# Tuning an antibody against a Mesorhizobium DUF982 protein

The starting design is an antibody Fv of 224 residues, modelled against one face of a DUF982 domain-containing protein from an unclassified Mesorhizobium. The target sequence may represent a single domain. Every structure and binding effect here comes from prediction rather than laboratory measurement.

Target: MPFGSSVCVQISDSTKREVKSVRGACEILIDWPHSRRGPVYQVTMAALQSALAGKVTAEEAHDAFVAFAKHAGVLAT

Starting design: VH: EVQLVESGGGLVQPGGSLRLSCAASGFTFSDRSMSWVRQAPGKGLEWVATIFRFDGKTYYLDSVKGRFTISRDSSKNTLYLQMNSLRAEDTAVYYCAPPRTSDSRYWGQGTLVTVSS VL: DIQMTQSPSSLSASVGDRVTITCKASQNTDSFVAWYQQKPGKAPKTLIYLNSQSPTGVPSRFSGSGSGTDFTLTISSLQPEDFATYFCLQHQNGRWTFGQGTKVEIK

This is the structural model for those sequences.
Amino acid sequence: MPFGSSVCVQISDSTKREVKSVRGACEILIDWPHSRRGPVYQVTMAALQSALAGKVTAEEAHDAFVAFAKHAGVLAT
Amino acid sequence: EVQLVESGGGLVQPGGSLRLSCAASGFTFSDRSMSWVRQAPGKGLEWVATIFRFDGKTYYLDSVKGRFTISRDSSKNTLYLQMNSLRAEDTAVYYCAPPRTSDSRYWGQGTLVTVSS
Amino acid sequence: DIQMTQSPSSLSASVGDRVTITCKASQNTDSFVAWYQQKPGKAPKTLIYLNSQSPTGVPSRFSGSGSGTDFTLTISSLQPEDFATYFCLQHQNGRWTFGQGTKVEIK
């Protein structure tokens, strides 16, 4: 379930990851540190799960993931 | 496609040490959390250790904490498990586990560790 | 700490039967469940990831469902090659927790 445009995420000081799909966004969240899984994480996970279930669009899931990445301070351009 | 090859197993006496390696292809270890999973003869799967990609934090099964160390070498795309103070109950086939979100259905063959007098 | 209780521990079924295996977590986690198949003397293989998603090459008769604390693997029509032990896995505070396994045998 591809995104219309990819989201670049800073996963370390030297490494960026291009996230191209709902599945790729799920990969980021499943590895997210448990101590940092707050309300924005929960809303984002729910949006990604809904997209996998066909209940929301890939675009809606994309926008939720971008907001998560901004909130977490890991969004790169 | 993802391929995982474990190595470094063998016969060792209690109190001894071994270092296991897992060579990966088809993805980059530094981009993923990775785990070691073991299976004693005739038993189920048991998680041993995880290294998280975002913060490099490590987690261990309580019975191996302080004795085992998970690490990785990004330049070699290789995961390691340093096993010290080995005990008979550590006897198992050791697998490096593929990423949970991978579209790969395959694990490696595993490497056998036998701890016996 | 979270425990995964897998049931049944073993079952016998005929070719063509619908088989259901369950995993129950002791408390809700914000993580996904995966399911693995293991045949005697072989390494495990991933059947289901992200609760319900199938890897390439996994037969459509395998499906995963569930949320919260209750998760199910279903084999819609058991085939002779499905003799195996099945394990669930859930992420738990940086740790992985496997169910104890379910051995599936043909009558």

HC and LC mark the antibody's heavy and light chains, each numbered sequentially; residues without either label belong to the target.

The Fv sits across a target helix spanning Arg23 to Asp31. HC Arg32 and HC Asp103 form salt bridges with Glu27 and Arg23, respectively. HC Phe54 nestles against Ile11, Ile28, Asp31 and Trp32, while LC Phe32 covers Cys26, Ile30, Met45 and Gln49. Each variant is built on and compared with the reference, the best design so far.

## 1. HC 54, LC 32 and LC 51

What follows from HC p.Phe54Ser + LC p.Phe32Pro + LC p.Asn51Tyr? Predicted affinity decreases, and the model finds no reliable pose. Both phenylalanines cover largely nonpolar patches that serine and proline are probably too small to fill. LC Asn51 has no stable contact to lose. The three effects cannot be separated, and the starting design remains the reference.

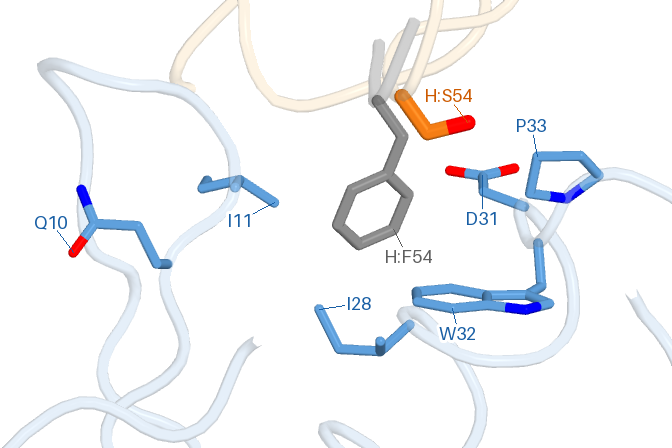
HC p.Phe54Ser beside Ile11, Ile28, Asp31 and Trp32, with the old side chain gray, the new one orange and target residues blue. The close-ups each come from a single predicted structure, whose polar contacts are dashed; some don't hold up in repeat predictions, and the text doesn't count them.

## 2. HC 100, LC 32 and LC 51

How does HC p.Arg100Lys + LC p.Phe32Leu + LC p.Asn51Arg fare? It is predicted to impair binding, and its placement is uncertain. In the reference, HC Arg100 in CDR-H3 rests on Ile30 and hydrogen-bonds to its backbone. Lysine preserves the charge and leucine the hydrophobicity, but neither keeps the flat shape of the group it replaces. Shape may matter, though the added charge at LC 51 could also contribute.

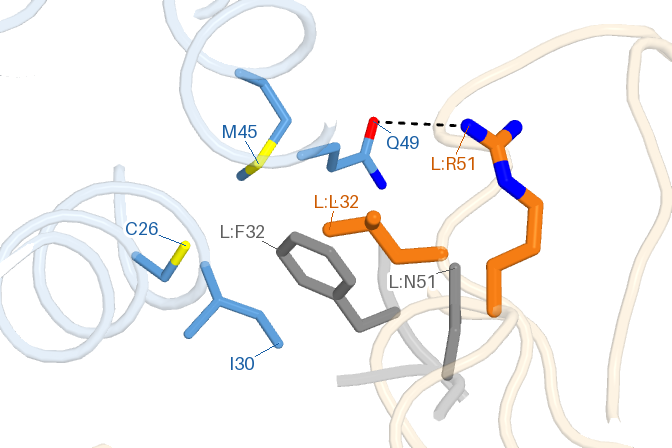
LC p.Phe32Leu + LC p.Asn51Arg with Cys26, Ile30, Met45 and Gln49.

## 3. HC 31, LC 30 and LC 93

What about HC p.Asp31Tyr + LC p.Asp30Ser + LC p.Asn93Leu? By the model, this variant is less likely to bind, and no dependable pose emerges. In the reference, LC Asp30 hydrogen-bonds to Gln42 and LC Asn93 to His34, a bond leucine's side chain cannot make. HC Asp31 only grazes Ile11, Thr15 and Arg17, but its charge suits that arginine. Any of these losses could be responsible.

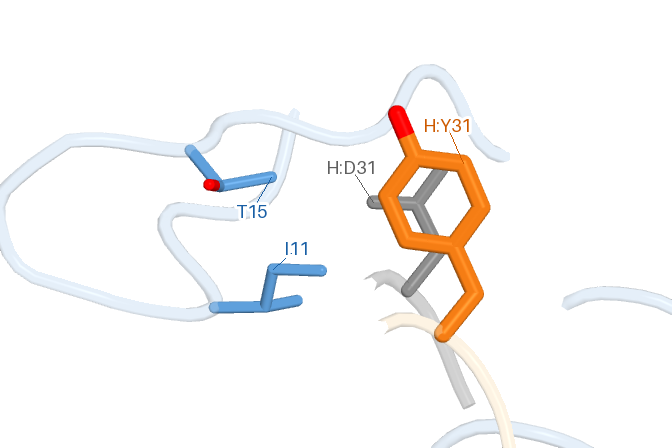
HC p.Asp31Tyr near Ile11 and Thr15.

## 4. HC 52, HC 100 and HC 101

Does HC p.Phe52Arg + HC p.Arg100Phe + HC p.Thr101Asn shift the balance? Predicted affinity is essentially unchanged, so the reference stays. HC Arg52 keeps the contact with Asp31 but loses Trp32. HC Phe100 still lies on Ile30 without the hydrogen bond, and HC Asn101 gives up threonine's bond to Glu27. New packing of LC Leu50 and LC Gln53 against Leu52 may compensate.

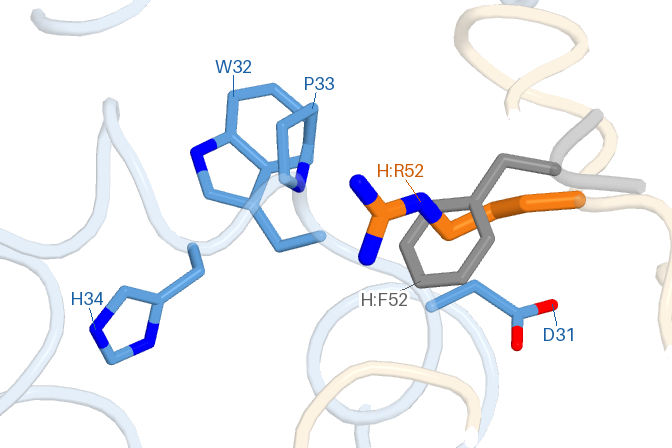
HC p.Phe52Arg beside Asp31, Trp32, Pro33 and His34.

## 5. HC 55 and HC 103

What happens when HC p.Asp55Asn + HC p.Asp103Lys removes two negative charges? The model rates binding about the same. HC 55 brushes Pro33 before and after. HC Lys103 loses the salt bridge with Arg23, and HC Arg100 loses its bond to the Ile30 backbone. Neither interaction appears essential, and the reference is retained.

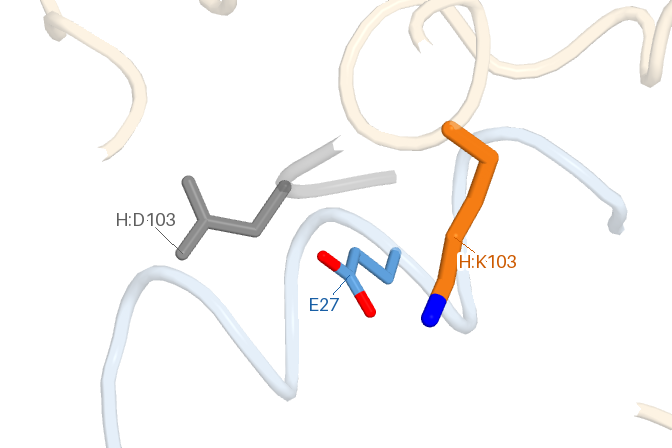
HC p.Asp103Lys near Glu27, with the old binder laid onto the new pose.

## 6. HC 55 and LC 32

Where does HC p.Asp55Gly + LC p.Phe32Leu lead? Predicted affinity decreases, with no convincing pose. Every variant so far that replaces LC Phe32 fares worse, suggesting that its ring suits the surface around Ile30 and Met45. That change is never isolated, however, and glycine could loosen CDR-H2 even though HC Asp55 hardly meets the target.

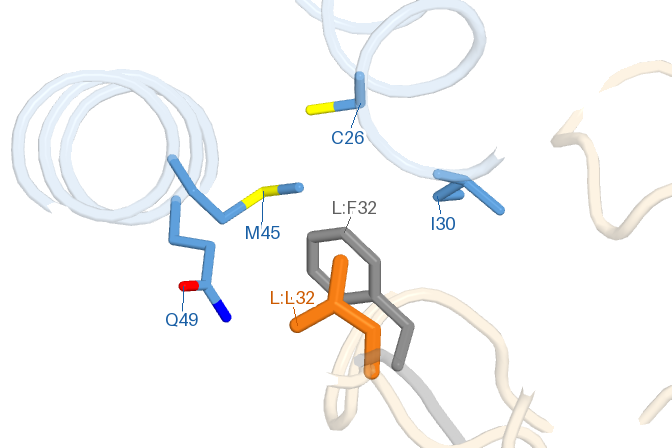
LC p.Phe32Leu facing Cys26, Ile30, Met45 and Gln49.

## 7. HC 100 and HC 101

How does CDR-H3 respond to HC p.Arg100Thr + HC p.Thr101Ser? The pair is predicted to impair binding, and the model cannot place the Fv with confidence. Both original residues lie against Ile30, and HC Thr101 also hydrogen-bonds to Glu27. Serine keeps a hydroxyl, whereas threonine at HC 100 lacks the reach of arginine or phenylalanine. Poorer coverage of Ile30 is one plausible cause.

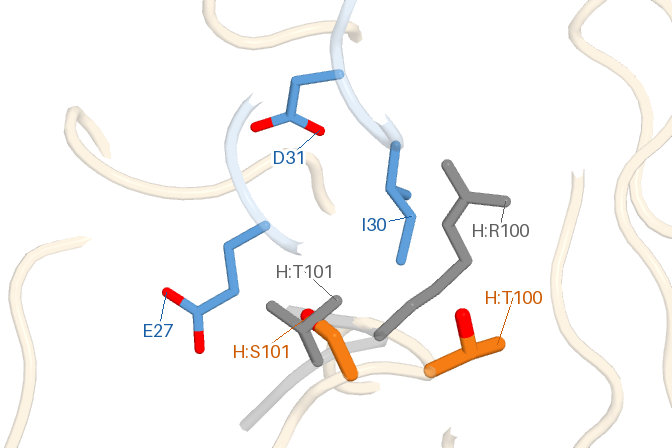
HC p.Arg100Thr + HC p.Thr101Ser beside Glu27, Ile30 and Asp31.

## 8. LC 54

What does LC p.Ser54Leu do alone? Predicted binding holds about level, and the mutation is not kept. Neither side chain at this CDR-L2 position makes a lasting contact, so the added hydrophobic surface finds no partner. Elsewhere, LC Leu50 reaches Leu52 while HC Arg100 loses its bond to the Ile30 backbone.

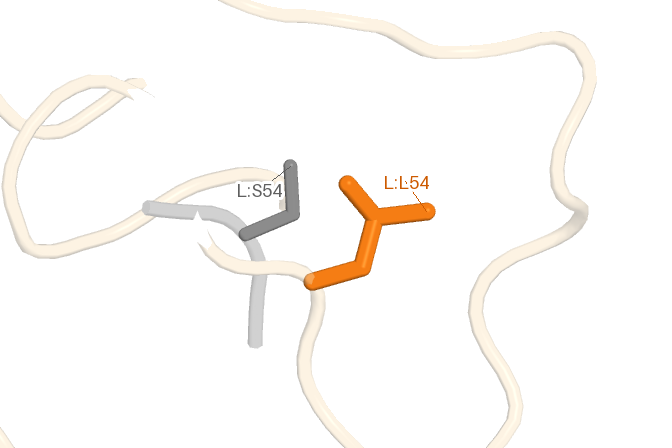
LC p.Ser54Leu, with no target residue close enough to draw.

## 9. HC 103

Does the extra methylene of HC p.Asp103Glu matter? Predicted affinity increases, and this variant becomes the reference. The salt bridge with Arg23 disappears, and HC Glu103 has no steady partner. Instead, Glu27 gains hydrogen bonds from the HC Ser102 backbone and from LC Tyr49, which also packs against it. The HC Arg100 bond to Ile30 and LC Asn93 packing on His34 are lost. The benefit seems indirect, perhaps a resettling of CDR-H3 around Glu27.

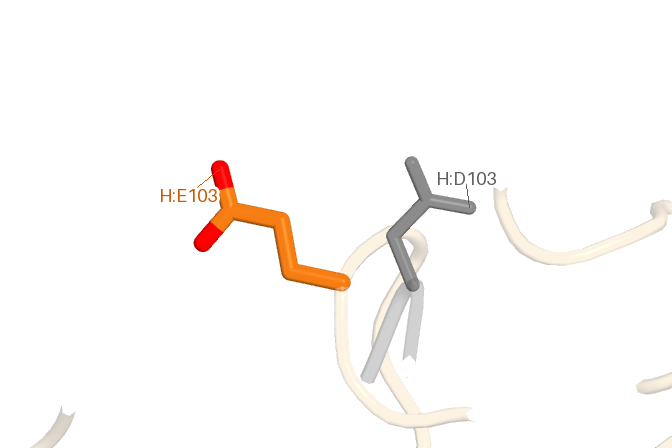
HC p.Asp103Glu, with the old binder laid onto the new pose and no target residue near enough to draw.

## 10. HC 53, HC 55 and HC 102

What comes of HC p.Arg53Leu + HC p.Asp55Ser + HC p.Ser102Gly? By the model, binding is far less likely, and the pose is unresolved. In the reference, HC Arg53 lies on Ile11 and bonds to its backbone, despite the like charge of nearby Arg17. HC Asp55 only skims the loop around Pro33. Glycine could keep HC Ser102's backbone bond to Glu27, but might make CDR-H3 too flexible. No single cause is established.

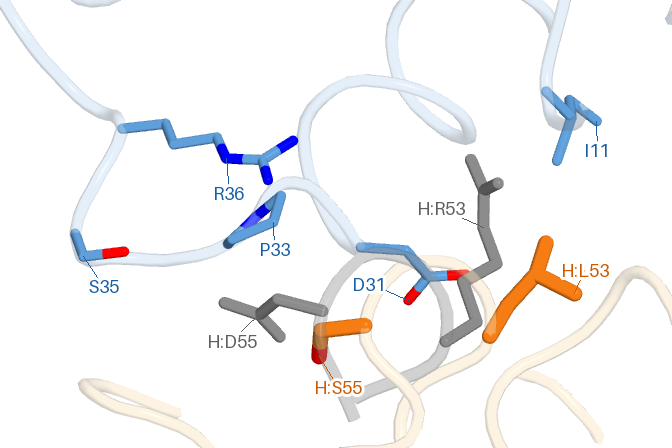
HC p.Arg53Leu + HC p.Asp55Ser near Ile11, Asp31, Pro33, Ser35 and Arg36.

## 11. HC 54

What does the hydroxyl of HC p.Phe54Tyr bring? Predicted affinity hardly moves, leaving the reference in place. The ring still meets Ile11, Trp32 and Pro33, and adds Asp31. LC Asn93 regains packing on His34, while HC Phe52 and LC Gly94 lose contacts there and LC Gln53 loses a bond to Arg23. The site appears to accept either aromatic ring.

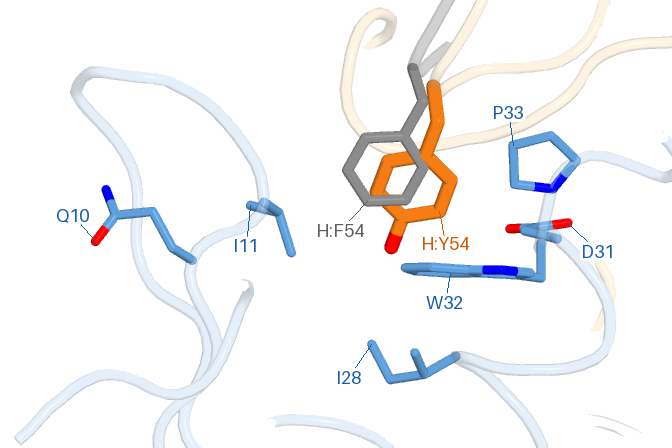
HC p.Phe54Tyr among Ile11, Ile28, Asp31, Trp32 and Pro33.

## 12. LC 93

How does LC p.Asn93Thr compare? It is predicted to leave binding much as it is, and is not carried forward. Threonine in CDR-L3 presses against His34, which asparagine only grazes. LC His91 gains Ile30 and the LC Ser54 backbone bonds to Arg23, but HC Phe52 leaves His34 and LC Phe32 leaves Cys26 and Gln49. Gains and losses seem to cancel.

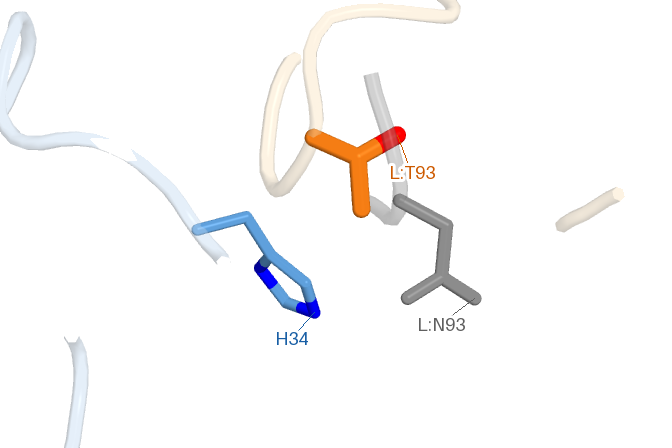
LC p.Asn93Thr beside His34, with the old binder laid onto the new pose.

## 13. HC 52, HC 53 and LC 30

What is the effect of HC p.Phe52Tyr + HC p.Arg53Ile + LC p.Asp30Asn? Predicted affinity increases greatly, making this the new reference. HC Ile53 gives up the bond to the Ile11 backbone but packs against Ile11 and Asp31, with no positive charge facing Arg17. LC Asn30 turns a glancing contact into a backbone hydrogen bond with Gln49. HC Tyr52 retains only Asp31, while HC Phe54 gains Ile28 and Asp31.

Relieving repulsion may help, but it cannot be the whole explanation: leucine removes the same charge in variant 10, with different companions and the opposite outcome. The credit belongs to the combination.

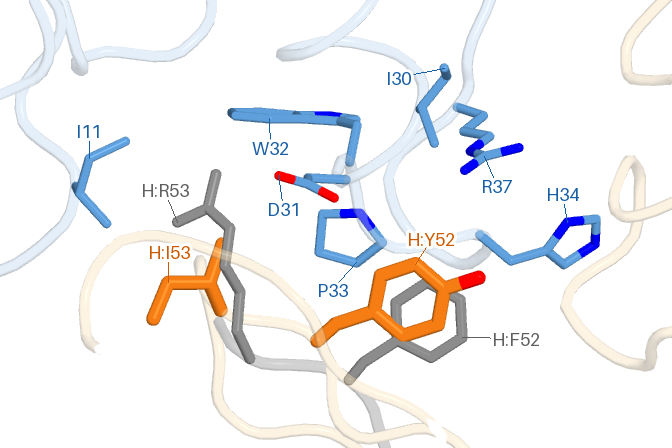
HC p.Phe52Tyr + HC p.Arg53Ile with Ile11, Asp31, Trp32, Pro33 and His34.

## 14. HC 59, LC 49 and LC 54

How does HC p.Tyr59His + LC p.Tyr49Arg + LC p.Ser54Glu perform? It is predicted to impair binding severely. At framework position LC 49, arginine replaces tyrosine's hydrogen bond and packing on Glu27 with a salt bridge, but also sits near Arg23. LC Glu54 loses the backbone bond to Arg23, HC His59 loses His34, and HC Ser102 releases Glu27. Even a further salt bridge, from HC Arg100 to Asp31, apparently cannot offset this.

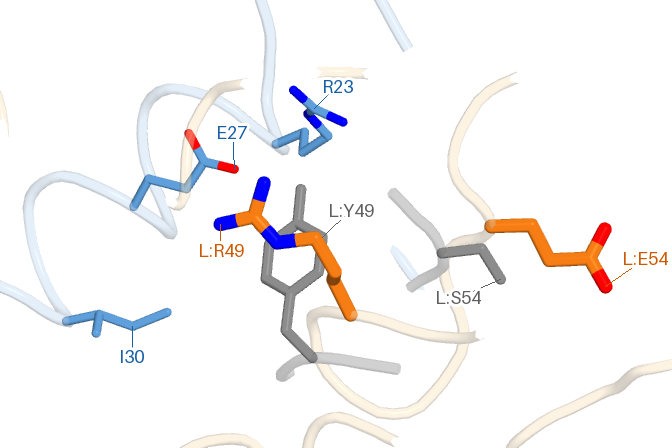
LC p.Tyr49Arg + LC p.Ser54Glu near Arg23, Glu27 and Ile30.

## 15. HC 101 and LC 94

What results from HC p.Thr101Ser + LC p.Gly94Leu? By the model, the variant is more likely to bind, and it takes over as the reference. HC Ser101 stays against Glu27, while LC Leu94 supplies a side chain to cover His34, which glycine scarcely reaches. HC Arg32 gains salt bridges with Glu27 and Asp31. Either mutation could drive the gain. Serine's acceptance here points to HC Thr100 as the trouble in variant 7, although the backgrounds differ.

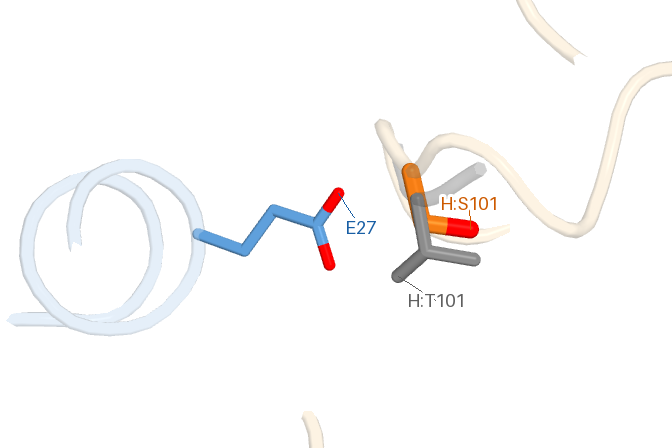
HC p.Thr101Ser beside Glu27.

## 16. HC 33 and LC 93

What does HC p.Ser33Tyr + LC p.Asn93Leu do to this interface? Predicted affinity decreases sharply, and no trustworthy pose remains. In the reference, HC Ser33 fits closely against Asp31, with hydrogen bonds involving both backbones, so tyrosine probably crowds the site. LC Asn93 has only a faint contact with His34, but leucine there also appears in variant 3 and may share the blame.

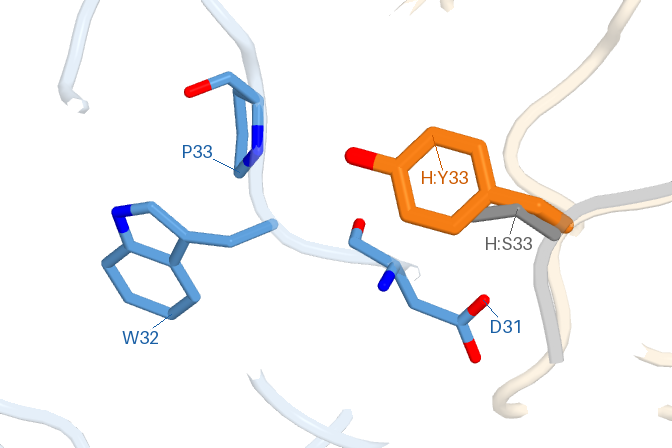
HC p.Ser33Tyr near Asp31, Trp32 and Pro33, with the variant laid onto the earlier design's pose.

## 17. HC 55 and LC 49

And HC p.Asp55Tyr + LC p.Tyr49Phe? The pair is predicted to impair binding greatly, so the reference stands. Without a hydroxyl, LC Phe49 loses the hydrogen bonds to Arg23 and Glu27. HC Tyr55 trades Pro33 for Ser12, and HC Asp31 loses its packing on Ile11 and salt bridge with Arg17. New bonds from HC Ser33 and HC Arg100 to Asp31 seem insufficient. Either mutation could account for the decline.

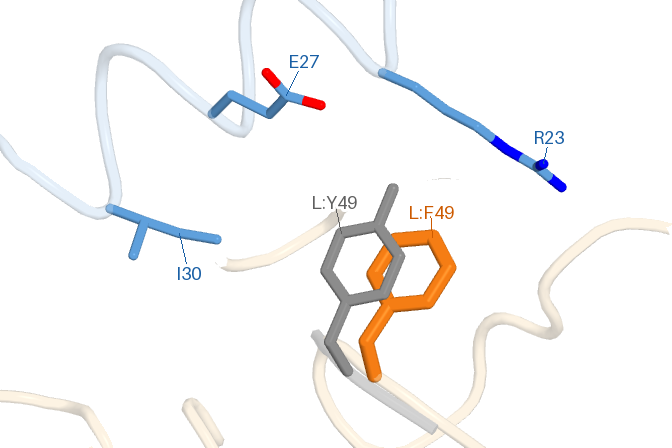
LC p.Tyr49Phe beside Arg23, Glu27 and Ile30.

## What the target asks of a binder

The best design is variant 15, with a confidently modelled interface and far better predicted binding than the start. It carries HC p.Phe52Tyr + HC p.Arg53Ile + HC p.Thr101Ser + HC p.Asp103Glu + LC p.Asp30Asn + LC p.Gly94Leu.

Final design: VH: EVQLVESGGGLVQPGGSLRLSCAASGFTFSDRSMSWVRQAPGKGLEWVATIYIFDGKTYYLDSVKGRFTISRDSSKNTLYLQMNSLRAEDTAVYYCAPPRSSESRYWGQGTLVTVSS VL: DIQMTQSPSSLSASVGDRVTITCKASQNTNSFVAWYQQKPGKAPKTLIYLNSQSPTGVPSRFSGSGSGTDFTLTISSLQPEDFATYFCLQHQNLRWTFGQGTKVEIK

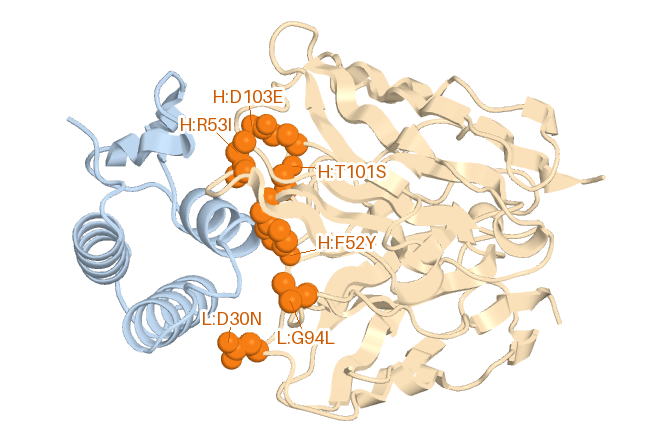
The final complex, with the target pale blue, the binder pale orange and side chains that differ from the start as orange spheres.

The predictions favor an aromatic ring at HC 54, where phenylalanine ends up among Val9, Ile11, Ile28, Trp32, Pro33 and Val74. They also favor covering Ile30 with a large side chain at HC 100, supported by LC Leu50 and LC His91, and keeping LC Phe32 on Met45. His34 is met by HC Tyr52 and LC Leu94.

Around the target's charges, the favored arrangement pairs HC Arg32 with Glu27 and Asp31, keeps a small serine at HC 33, and places HC Asp31 against Arg17 with uncharged isoleucine at HC 53. LC Tyr49 offers a hydroxyl to both Arg23 and Glu27, and LC Asn30 bonds to Gln42 and Gln49. Glutamate is preferred at HC 103 despite having no direct partner.

The predictions caution against shrinking the phenylalanines at HC 54 and LC 32, enlarging HC Ser33, replacing LC Tyr49 or putting leucine at LC 93. Each warning comes from combined mutations, so none is proven individually.